Target, a bacterial RNA-binding S4 domain-containing protein: MRLDQFLQKTGIVKRRSLAKEICDRGQVEIGGRSAKAAHEVSPKDILKVKFHDRRCTYTVLGIPQGNVKKEDRVKYAQLTSEERFHEE

Starting binder, a nanobody (VHH): QVQLQESGGGLVQSGGSLRLSCAASRNIRSLAFMGWYRQAPGNQRELVASILLDDTIDYVDSVKGRFTISRDIAENTVYLQMNSLNPEDTAVYYCKGIEASPGSSYDYWGKGTQVTVSS

Predicted complex (target, then binder):
Amino acid sequence: MRLDQFLQKTGIVKRRSLAKEICDRGQVEIGGRSAKAAHEVSPKDILKVKFHDRRCTYTVLGIPQGNVKKEDRVKYAQLTSEERFHEE
Amino acid sequence: QVQLQESGGGLVQSGGSLRLSCAASRNIRSLAFMGWYRQAPGNQRELVASILLDDTIDYVDSVKGRFTISRDIAENTVYLQMNSLNPEDTAVYYCKGIEASPGSSYDYWGKGTQVTVSS
């Protein structure tokens, strides 16, 4: 499954187009390197996702076969850390 | 493998309260998701309330403000406190747990407990 599709189906990012955009801007890293939107995601991958106000780290647990119910998101991605930016 | 056992169902008058319990056969910290579902005759089973390991809680709109999900790690038990019950809450209530690890996931279901709300 493509990285941009994975981010959208697991609810990490709401829309596929936004998921592609953040990948193209280098805001998603796998193994310490920026990952492109077309990158194939595998179980045990560690995703580091940079948002405007935080950085989140996810462990990939599984690859969805189709649409993902909100209750089932825990089967595919696990949030392992979150660092919020301070702006004062 | 995890076994889930519901208890606390029964017959109650409209406006009454019940507390459902779901006891797990092993440490519930291994379950990334625990939730309560209900199924009335002729309907699909619906999610009522859920709690994640990070304490994220969700409810279906029809029970917000009336039902409360909670858990007790030491007792390996998840609860559903149901207040202000009405006849539309009549259903079989099921406990669900999801265990997930890289490359595998497992759903665990209880056998269900009947809740009947008389008018």

The site lay across a helical stretch of the target, including Lys70, Glu71, Asp72, Val74 and Lys75, and neighbouring strand and loop residues, including Lys44, Thr59, Leu61 and Gln78. Numbering runs sequentially along each chain and follows no antibody scheme. All structures and binding effects described here, however plausible, were computed and not measured.

In the starting complex, the binder's Ala32, Phe33, Leu52 and Ile98 gathered around the target's Val74. Its Asp58 and Asp107 formed salt bridges with the target's Lys70 and Lys75, respectively, and the tip of its CDR3 loop lay along the target's Leu61. Each mutant carried one substitution, made on the running best and compared with it.

## Mutant 1: Ala32Lys

The binder's Ala32, in CDR1, rested its methyl group on the target's Val74. Model output for Ala32Lys indicated improved binding to the target. The lysine kept that contact, reached the target's Leu61 and formed a hydrogen bond with its Gln78. Lysine has a flexible hydrocarbon stem and a charged tip, which probably suited a spot where nonpolar side chains bordered a polar one. This mutant became the running best.

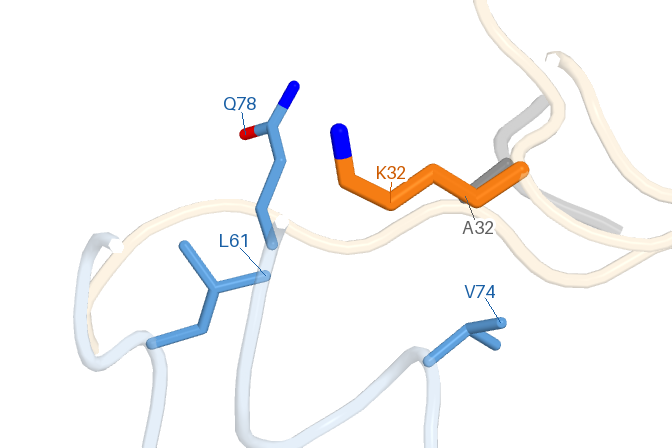
Ala32Lys beside the target's Leu61, Val74 and Gln78, with the old side chain in gray, the new one in orange and target residues in blue. Here and below, any dashes link polar atoms that lie close in one sampled model; the discussion ignores those that don't recur across predictions.

## Mutant 2: Phe33Arg

Next along CDR1, Phe33 lay against the target's Glu71 and Val74. In this model, Phe33Arg appeared to leave the binder far worse at binding the target. No reliable bound arrangement emerged, so the new contacts were unknown. Although arginine could in principle pair with Glu71, the result suggested that the flat, nonpolar ring mattered more than a complementary charge. Phe33 stayed.

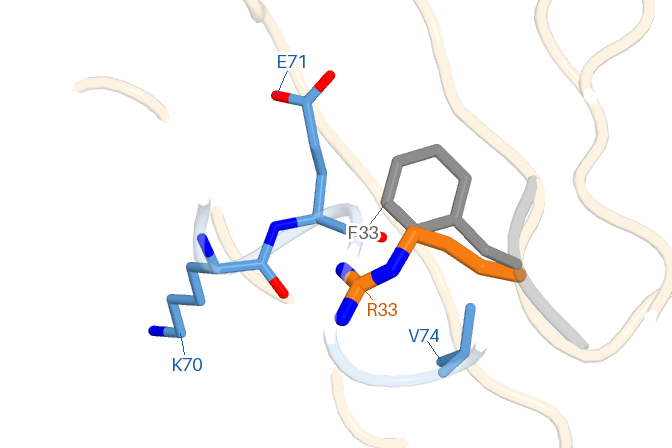
Phe33Arg laid onto the earlier design's pose, with the target's Lys70, Glu71 and Val74.

## Mutant 3: Ser101Phe

Ser101, in CDR3, only grazed the target's Leu61. The Ser101Phe variant probably bound the target about as well as the running best. The ring made no more of Leu61 than the serine had, and elsewhere the binder's Lys32 lost its hydrogen bond to Gln78, hinting that this bond was not the whole of the lysine's value. Added hydrophobic bulk apparently offered little when it found no surface to cover. The substitution was not kept.

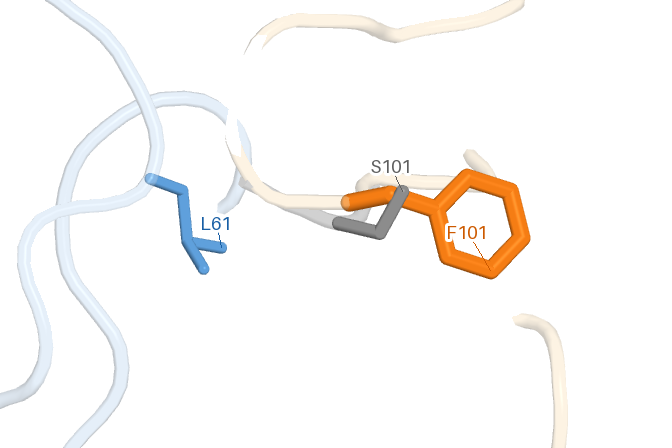
Ser101Phe near the target's Leu61.

## Mutant 4: Lys32Gly

The binder's Lys32 stretched across the target's Leu61 and Val74 and hydrogen-bonded to Gln78. With Lys32Gly, affinity for the target was expected to decrease. Glycine retained only a glancing contact with Val74. Removing the side chain gave up packing and the hydrogen bond together, and may also have made the loop more flexible, so the loss could not be assigned to a single cause. Lys32 was retained.

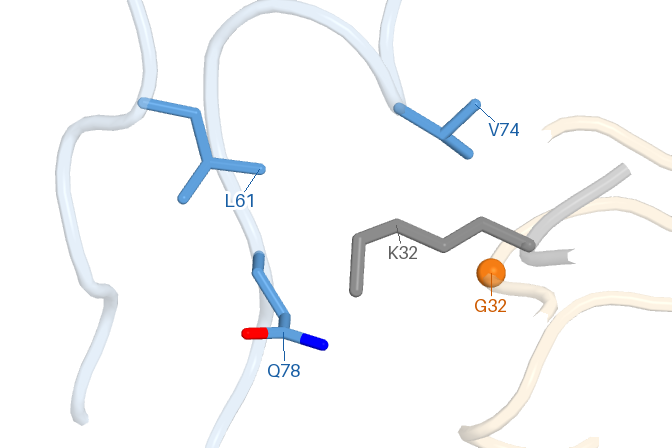
Lys32Gly with the target's Leu61, Val74 and Gln78.

## Mutant 5: Pro102Ile

Pro102, at the tip of CDR3, sat against the target's Lys44 and Leu61. Applied to this binder, Pro102Ile was predicted to be beneficial for binding. Isoleucine held on to both partners and also reached the target's Thr59. Its branched side chain probably covered more of this strand surface, where a threonine methyl group and a lysine stem can offer nonpolar contact. The mutant became the running best, now carrying Ala32Lys/Pro102Ile.

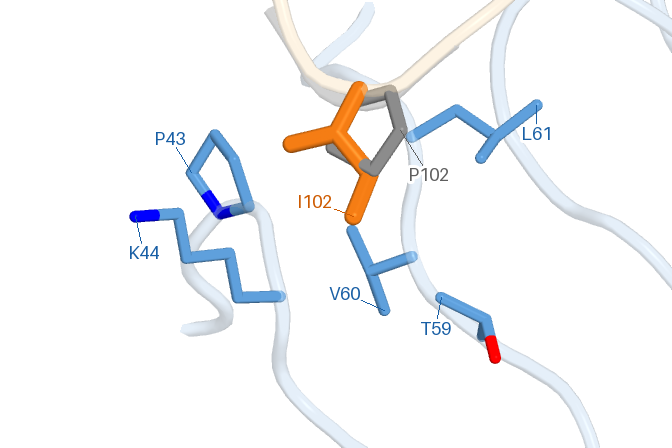
Pro102Ile with the target's Pro43, Lys44, Thr59, Val60 and Leu61.

## Mutant 6: Leu52Tyr

By this stage Leu52, in CDR2, merely brushed the target's Val74. The modelled grip of the Leu52Tyr variant on the target tightened. Tyrosine settled against both Glu71 and Val74, although a salt bridge between the binder's Lys96 and the target's Glu71 was lost. The broad ring probably filled space beside the helix that leucine had left open, enough to outweigh the lost charge pair. Ala32Lys/Leu52Tyr/Pro102Ile became the running best.

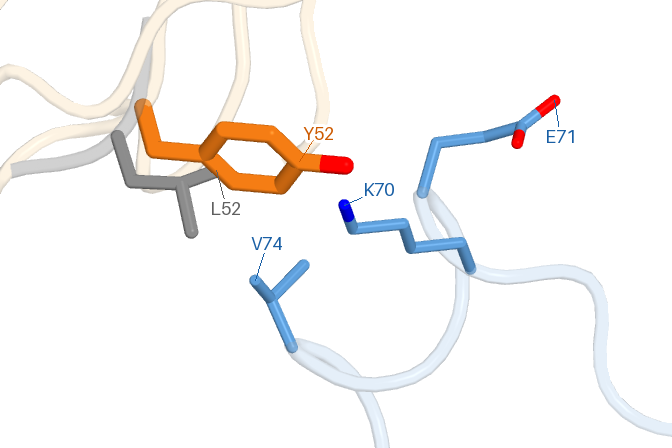
Leu52Tyr beside the target's Lys70, Glu71 and Val74.

## Mutant 7: Ser105Ala

Ser105, in CDR3, leaned on the target's Lys75. For Ser105Ala, the model reported essentially unaltered binding. Alanine made the same contact, which suggested that the serine hydroxyl contributed little and that either small side chain could fit against the lysine. The running best kept its serine.

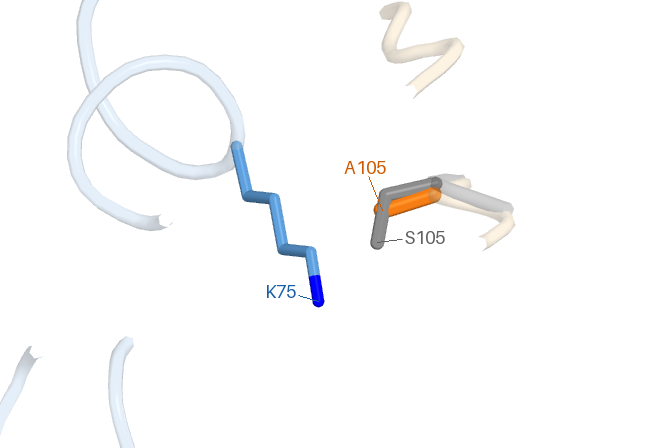
Ser105Ala next to the target's Lys75.

## Mutant 8: Ala100Arg

Ala100, also in CDR3, lay just within reach of the target's Leu61, Val74 and Lys75. Ala100Arg appeared, in this model, to make the binder much poorer at binding. The mutant could not be placed on the target with confidence. Faint contacts need not mean spare room: a long cationic side chain may have been crowded here, or repelled by Lys75. Ala100 stayed.

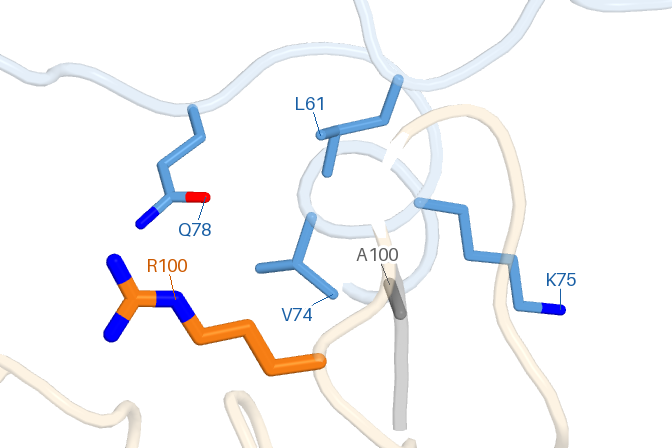
Ala100Arg superimposed on the earlier design's pose, with the target's Leu61, Val74, Lys75 and Gln78.

## Mutant 9: Asp55Gly

Asp55, in CDR2, had no lasting contact with the target. The Asp55Gly variant was predicted to bind about equally well. Glycine also stayed clear of the target, so the lost charge and added flexibility were presumably too remote to matter. The substitution was not carried forward.

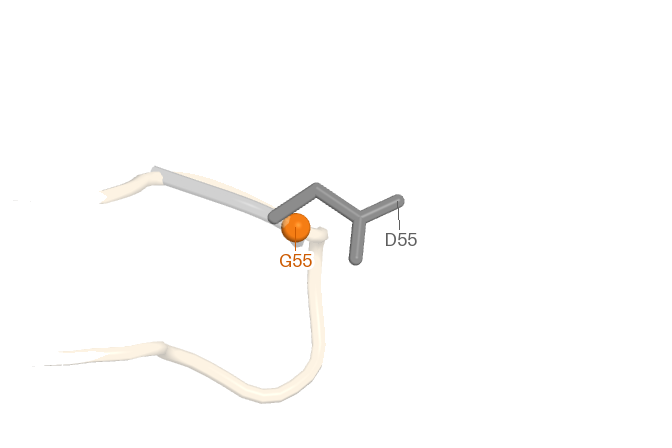
Asp55Gly, with no target residue close enough to be drawn.

## Mutant 10: Tyr106Asn

Tyr106 sat in CDR3 between the binder's Ser105 and Asp107, both of which met the target's Lys75, but did not steadily touch the target itself. After Tyr106Asn, computed affinity stayed roughly put. Asparagine found no partner either. Neighbouring side chains often point in different directions, and this one probably faced away from the site. The running best was unchanged.

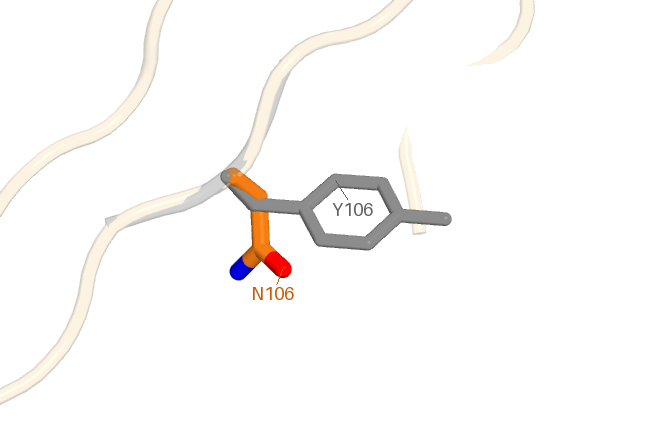
Tyr106Asn, with no target residue near enough to appear.

## Mutant 11: Tyr52Lys

The binder's Tyr52 covered the target's Glu71 and Val74. Tyr52Lys was predicted to be severely detrimental to binding, and the model gave no dependable complex. As at position 33, a positive charge near Glu71 did not make up for an aromatic ring. A thin, flexible lysine probably could not supply the same packing surface, and the target's nearby Lys70 may have opposed it. Tyr52 was kept.

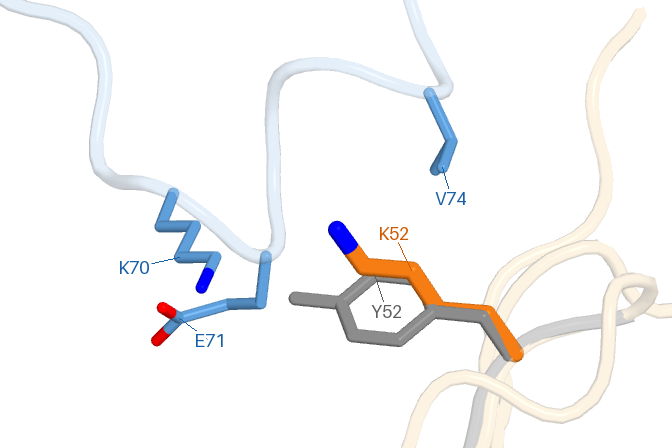
Tyr52Lys laid onto the earlier design's pose, with the target's Lys70, Glu71 and Val74.

## Mutant 12: Gly103Pro

Gly103, in CDR3, formed a main-chain hydrogen bond with the backbone of the target's Leu61. The predicted grip of the Gly103Pro variant loosened sharply. Proline made no stable contact, the binder's Ile102 slipped off Thr59, and its Lys32 touched Gln78 without hydrogen-bonding to it. Proline lacks an amide hydrogen and restricts backbone angles, so it probably broke the pairing and reshaped the loop tip. Gly103 remained.

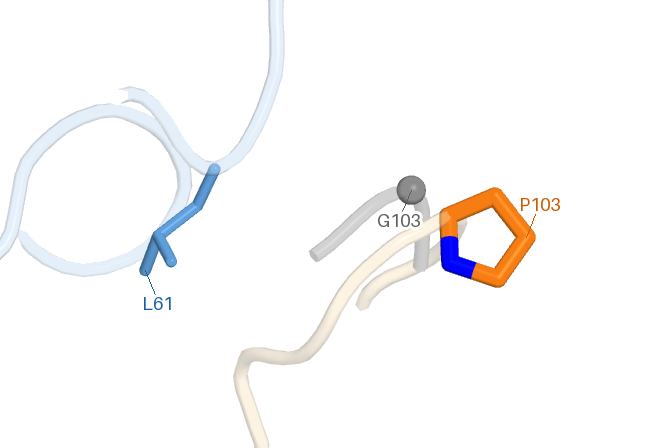
Gly103Pro beside the target's Leu61.

## Mutant 13: Ser105Arg

Ser105 still rested against the target's Lys75. Model output for Ser105Arg showed greatly impaired binding, with no trustworthy placement of the binder. Since alanine had been tolerated, the missing hydroxyl was an unlikely cause. More probably arginine was too large, or brought positive charge too close to Lys75, the partner of the binder's Asp107. The substitution was dropped.

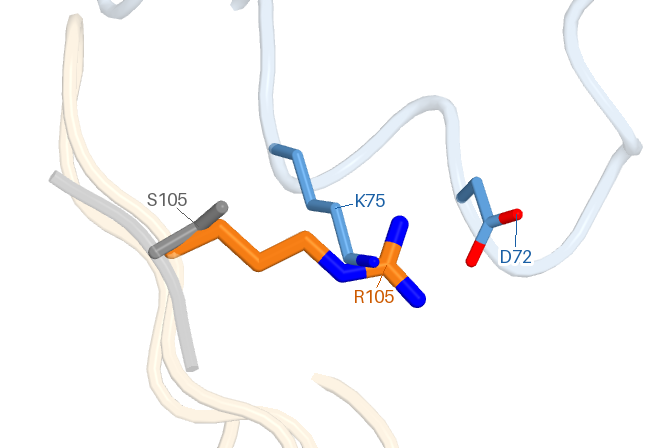
Ser105Arg overlaid on the earlier design's pose, with the target's Asp72 and Lys75.

## Mutant 14: Lys32Trp

In the running best, Lys32 touched the target's Val74 and hydrogen-bonded to its Gln78. In this model, Lys32Trp left the binder far worse at binding. Tryptophan lay against both residues but formed no hydrogen bond with Gln78. Contact alone was apparently not enough, and the rigid double ring may have fitted poorly where a lysine could bend. Lys32 stayed.

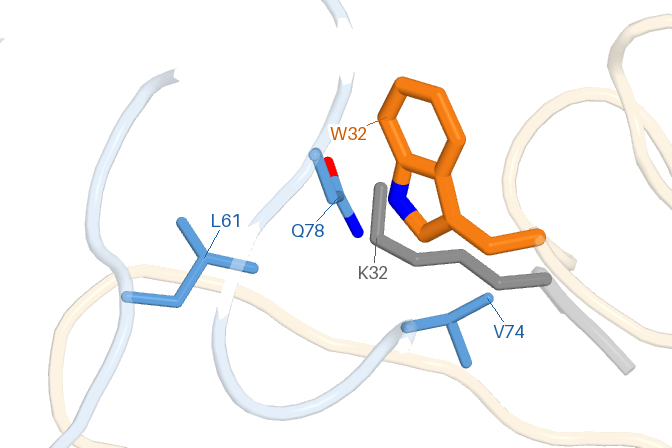
Lys32Trp with the target's Leu61, Val74 and Gln78.

## Mutant 15: Lys32Phe

The same lysine, spanning the target's Val74 and Gln78, was next exchanged for phenylalanine. The Lys32Phe variant probably bound the target far less well. Like tryptophan, it touched both residues without the hydrogen bond. Both rings were predicted to cost more than glycine had in an earlier background, which suggested that rigid bulk added a penalty beyond the missing polar tip. The running best did not change.

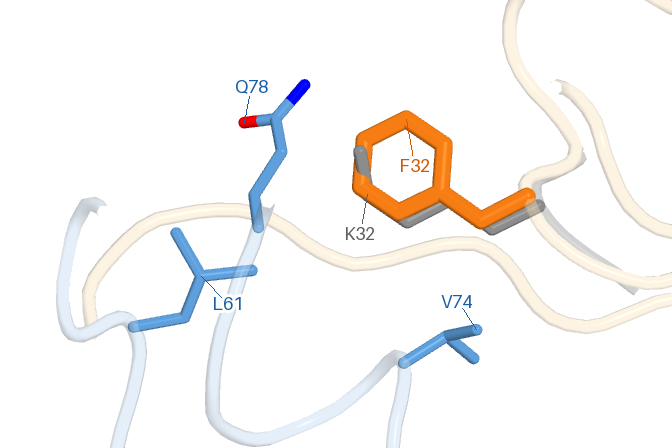
Lys32Phe with the target's Leu61, Val74 and Gln78.

## Mutant 16: Tyr52Pro

Tyr52 presented its ring to the target's Glu71 and Val74. With Tyr52Pro, affinity was expected to fall steeply. Proline lost steady contact with the target, and the interface shifted: the binder's Lys32 picked up Leu61 and its Phe33 picked up Val74, while Ile102 left Thr59. Those gains apparently could not replace the ring, and proline may also have distorted CDR2. Tyr52 was retained.

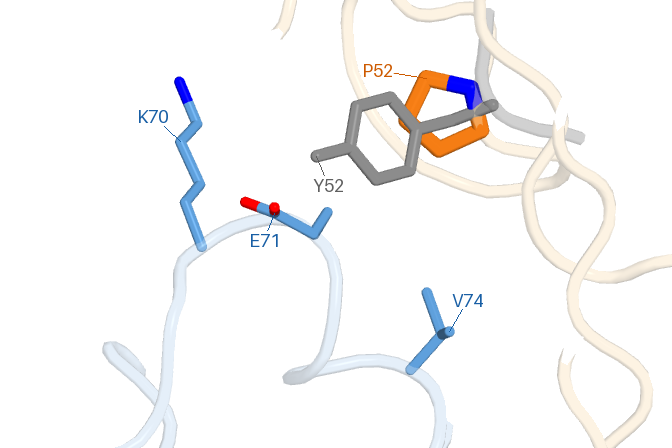
Tyr52Pro beside the target's Lys70, Glu71 and Val74.

## Mutant 17: Lys96Tyr

Lys96, at the base of CDR3, only skirted the target's Asp72. Applied to this binder, Lys96Tyr was predicted to be highly detrimental, and no convincing complex was found. So light a contact did not explain the size of the loss. The lysine may have offset the negative charge of the target's Glu71 and Asp72, or tyrosine may have disturbed the loop's footing. Lys96 was kept.

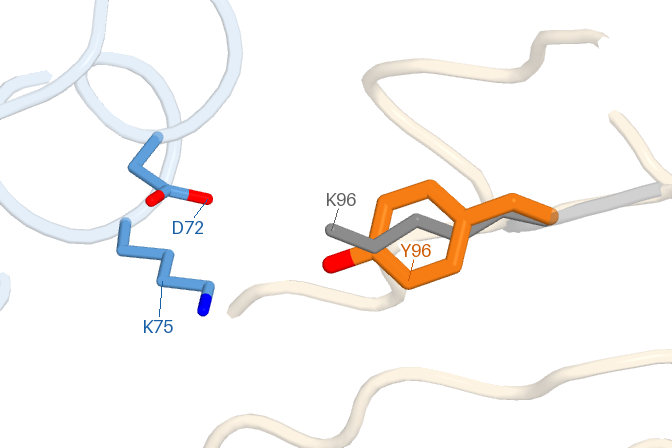
Lys96Tyr laid onto the earlier design's pose, with the target's Asp72 and Lys75.

## Mutant 18: Ile98His

Ile98, in CDR3, nestled against the target's Val74 and Lys75. The modelled hold of the Ile98His variant on the target loosened greatly, leaving its position uncertain. A flat, polar imidazole was probably a poor substitute for a branched hydrocarbon against a valine and a lysine stem. Ile98 stayed.

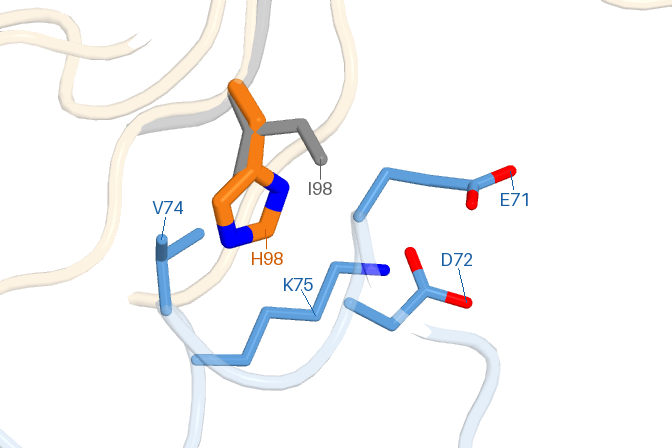
Ile98His superimposed on the earlier design's pose, with the target's Glu71, Asp72, Val74 and Lys75.

## Mutant 19: Phe33Glu

Phe33 now lay mainly against the target's Glu71. Model output for Phe33Glu pointed to severely impaired binding, without a reliable bound arrangement. Glutamate may have been repelled by Glu71, but arginine had fared very poorly here too, so loss of the nonpolar ring was the simpler shared explanation. Phe33 was retained.

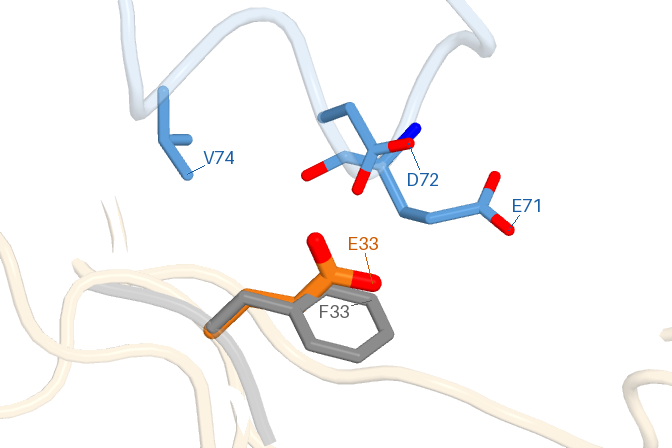
Phe33Glu overlaid on the earlier design's pose, with the target's Glu71, Asp72 and Val74.

## The final design and the target's preferences

The best design overall was Ala32Lys/Leu52Tyr/Pro102Ile, predicted to bind far better than the starting nanobody and with a confidently modelled interface.

Final sequence: QVQLQESGGGLVQSGGSLRLSCAASRNIRSLKFMGWYRQAPGNQRELVASIYLDDTIDYVDSVKGRFTISRDIAENTVYLQMNSLNPEDTAVYYCKGIEASIGSSYDYWGKGTQVTVSS

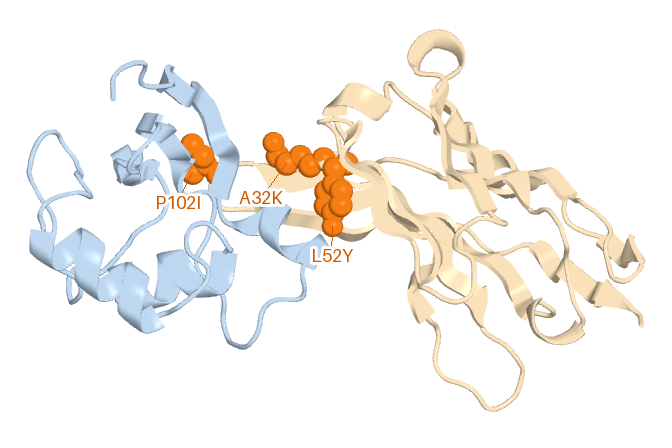
The whole final complex, with the target in pale blue, the binder in pale orange and the side chains that differ from the start as orange spheres.

The predictions favored close packing around the target's Glu71, Val74 and Lys75, supplied by aromatic rings at binder positions 33 and 52 and a branched nonpolar side chain at 98. Position 32 was best served by a slender, flexible lysine that crossed Val74 to reach Gln78. At the CDR3 tip, the model preferred isoleucine at 102 against Lys44 and Thr59, with glycine at 103 pairing with the Leu61 backbone. Small residues suited 100 and 105, and lysine was favored over tyrosine at 96.

The binder's Asp58 and Asp107 kept their salt bridges to Lys70 and Lys75, and its framework Tyr37 hydrogen-bonded to Glu71, although Asp107 also sat near the like-charged Asp72. None of these binder residues was varied, so their individual worth remained untested. The substitutions at 55, 101 and 106 made little predicted difference.

The predictions argued against replacing the rings at 33 and 52 with charged side chains, against aromatic bulk or glycine at 32, and against histidine at 98, arginine at 100 or 105, and proline at 52 or 103.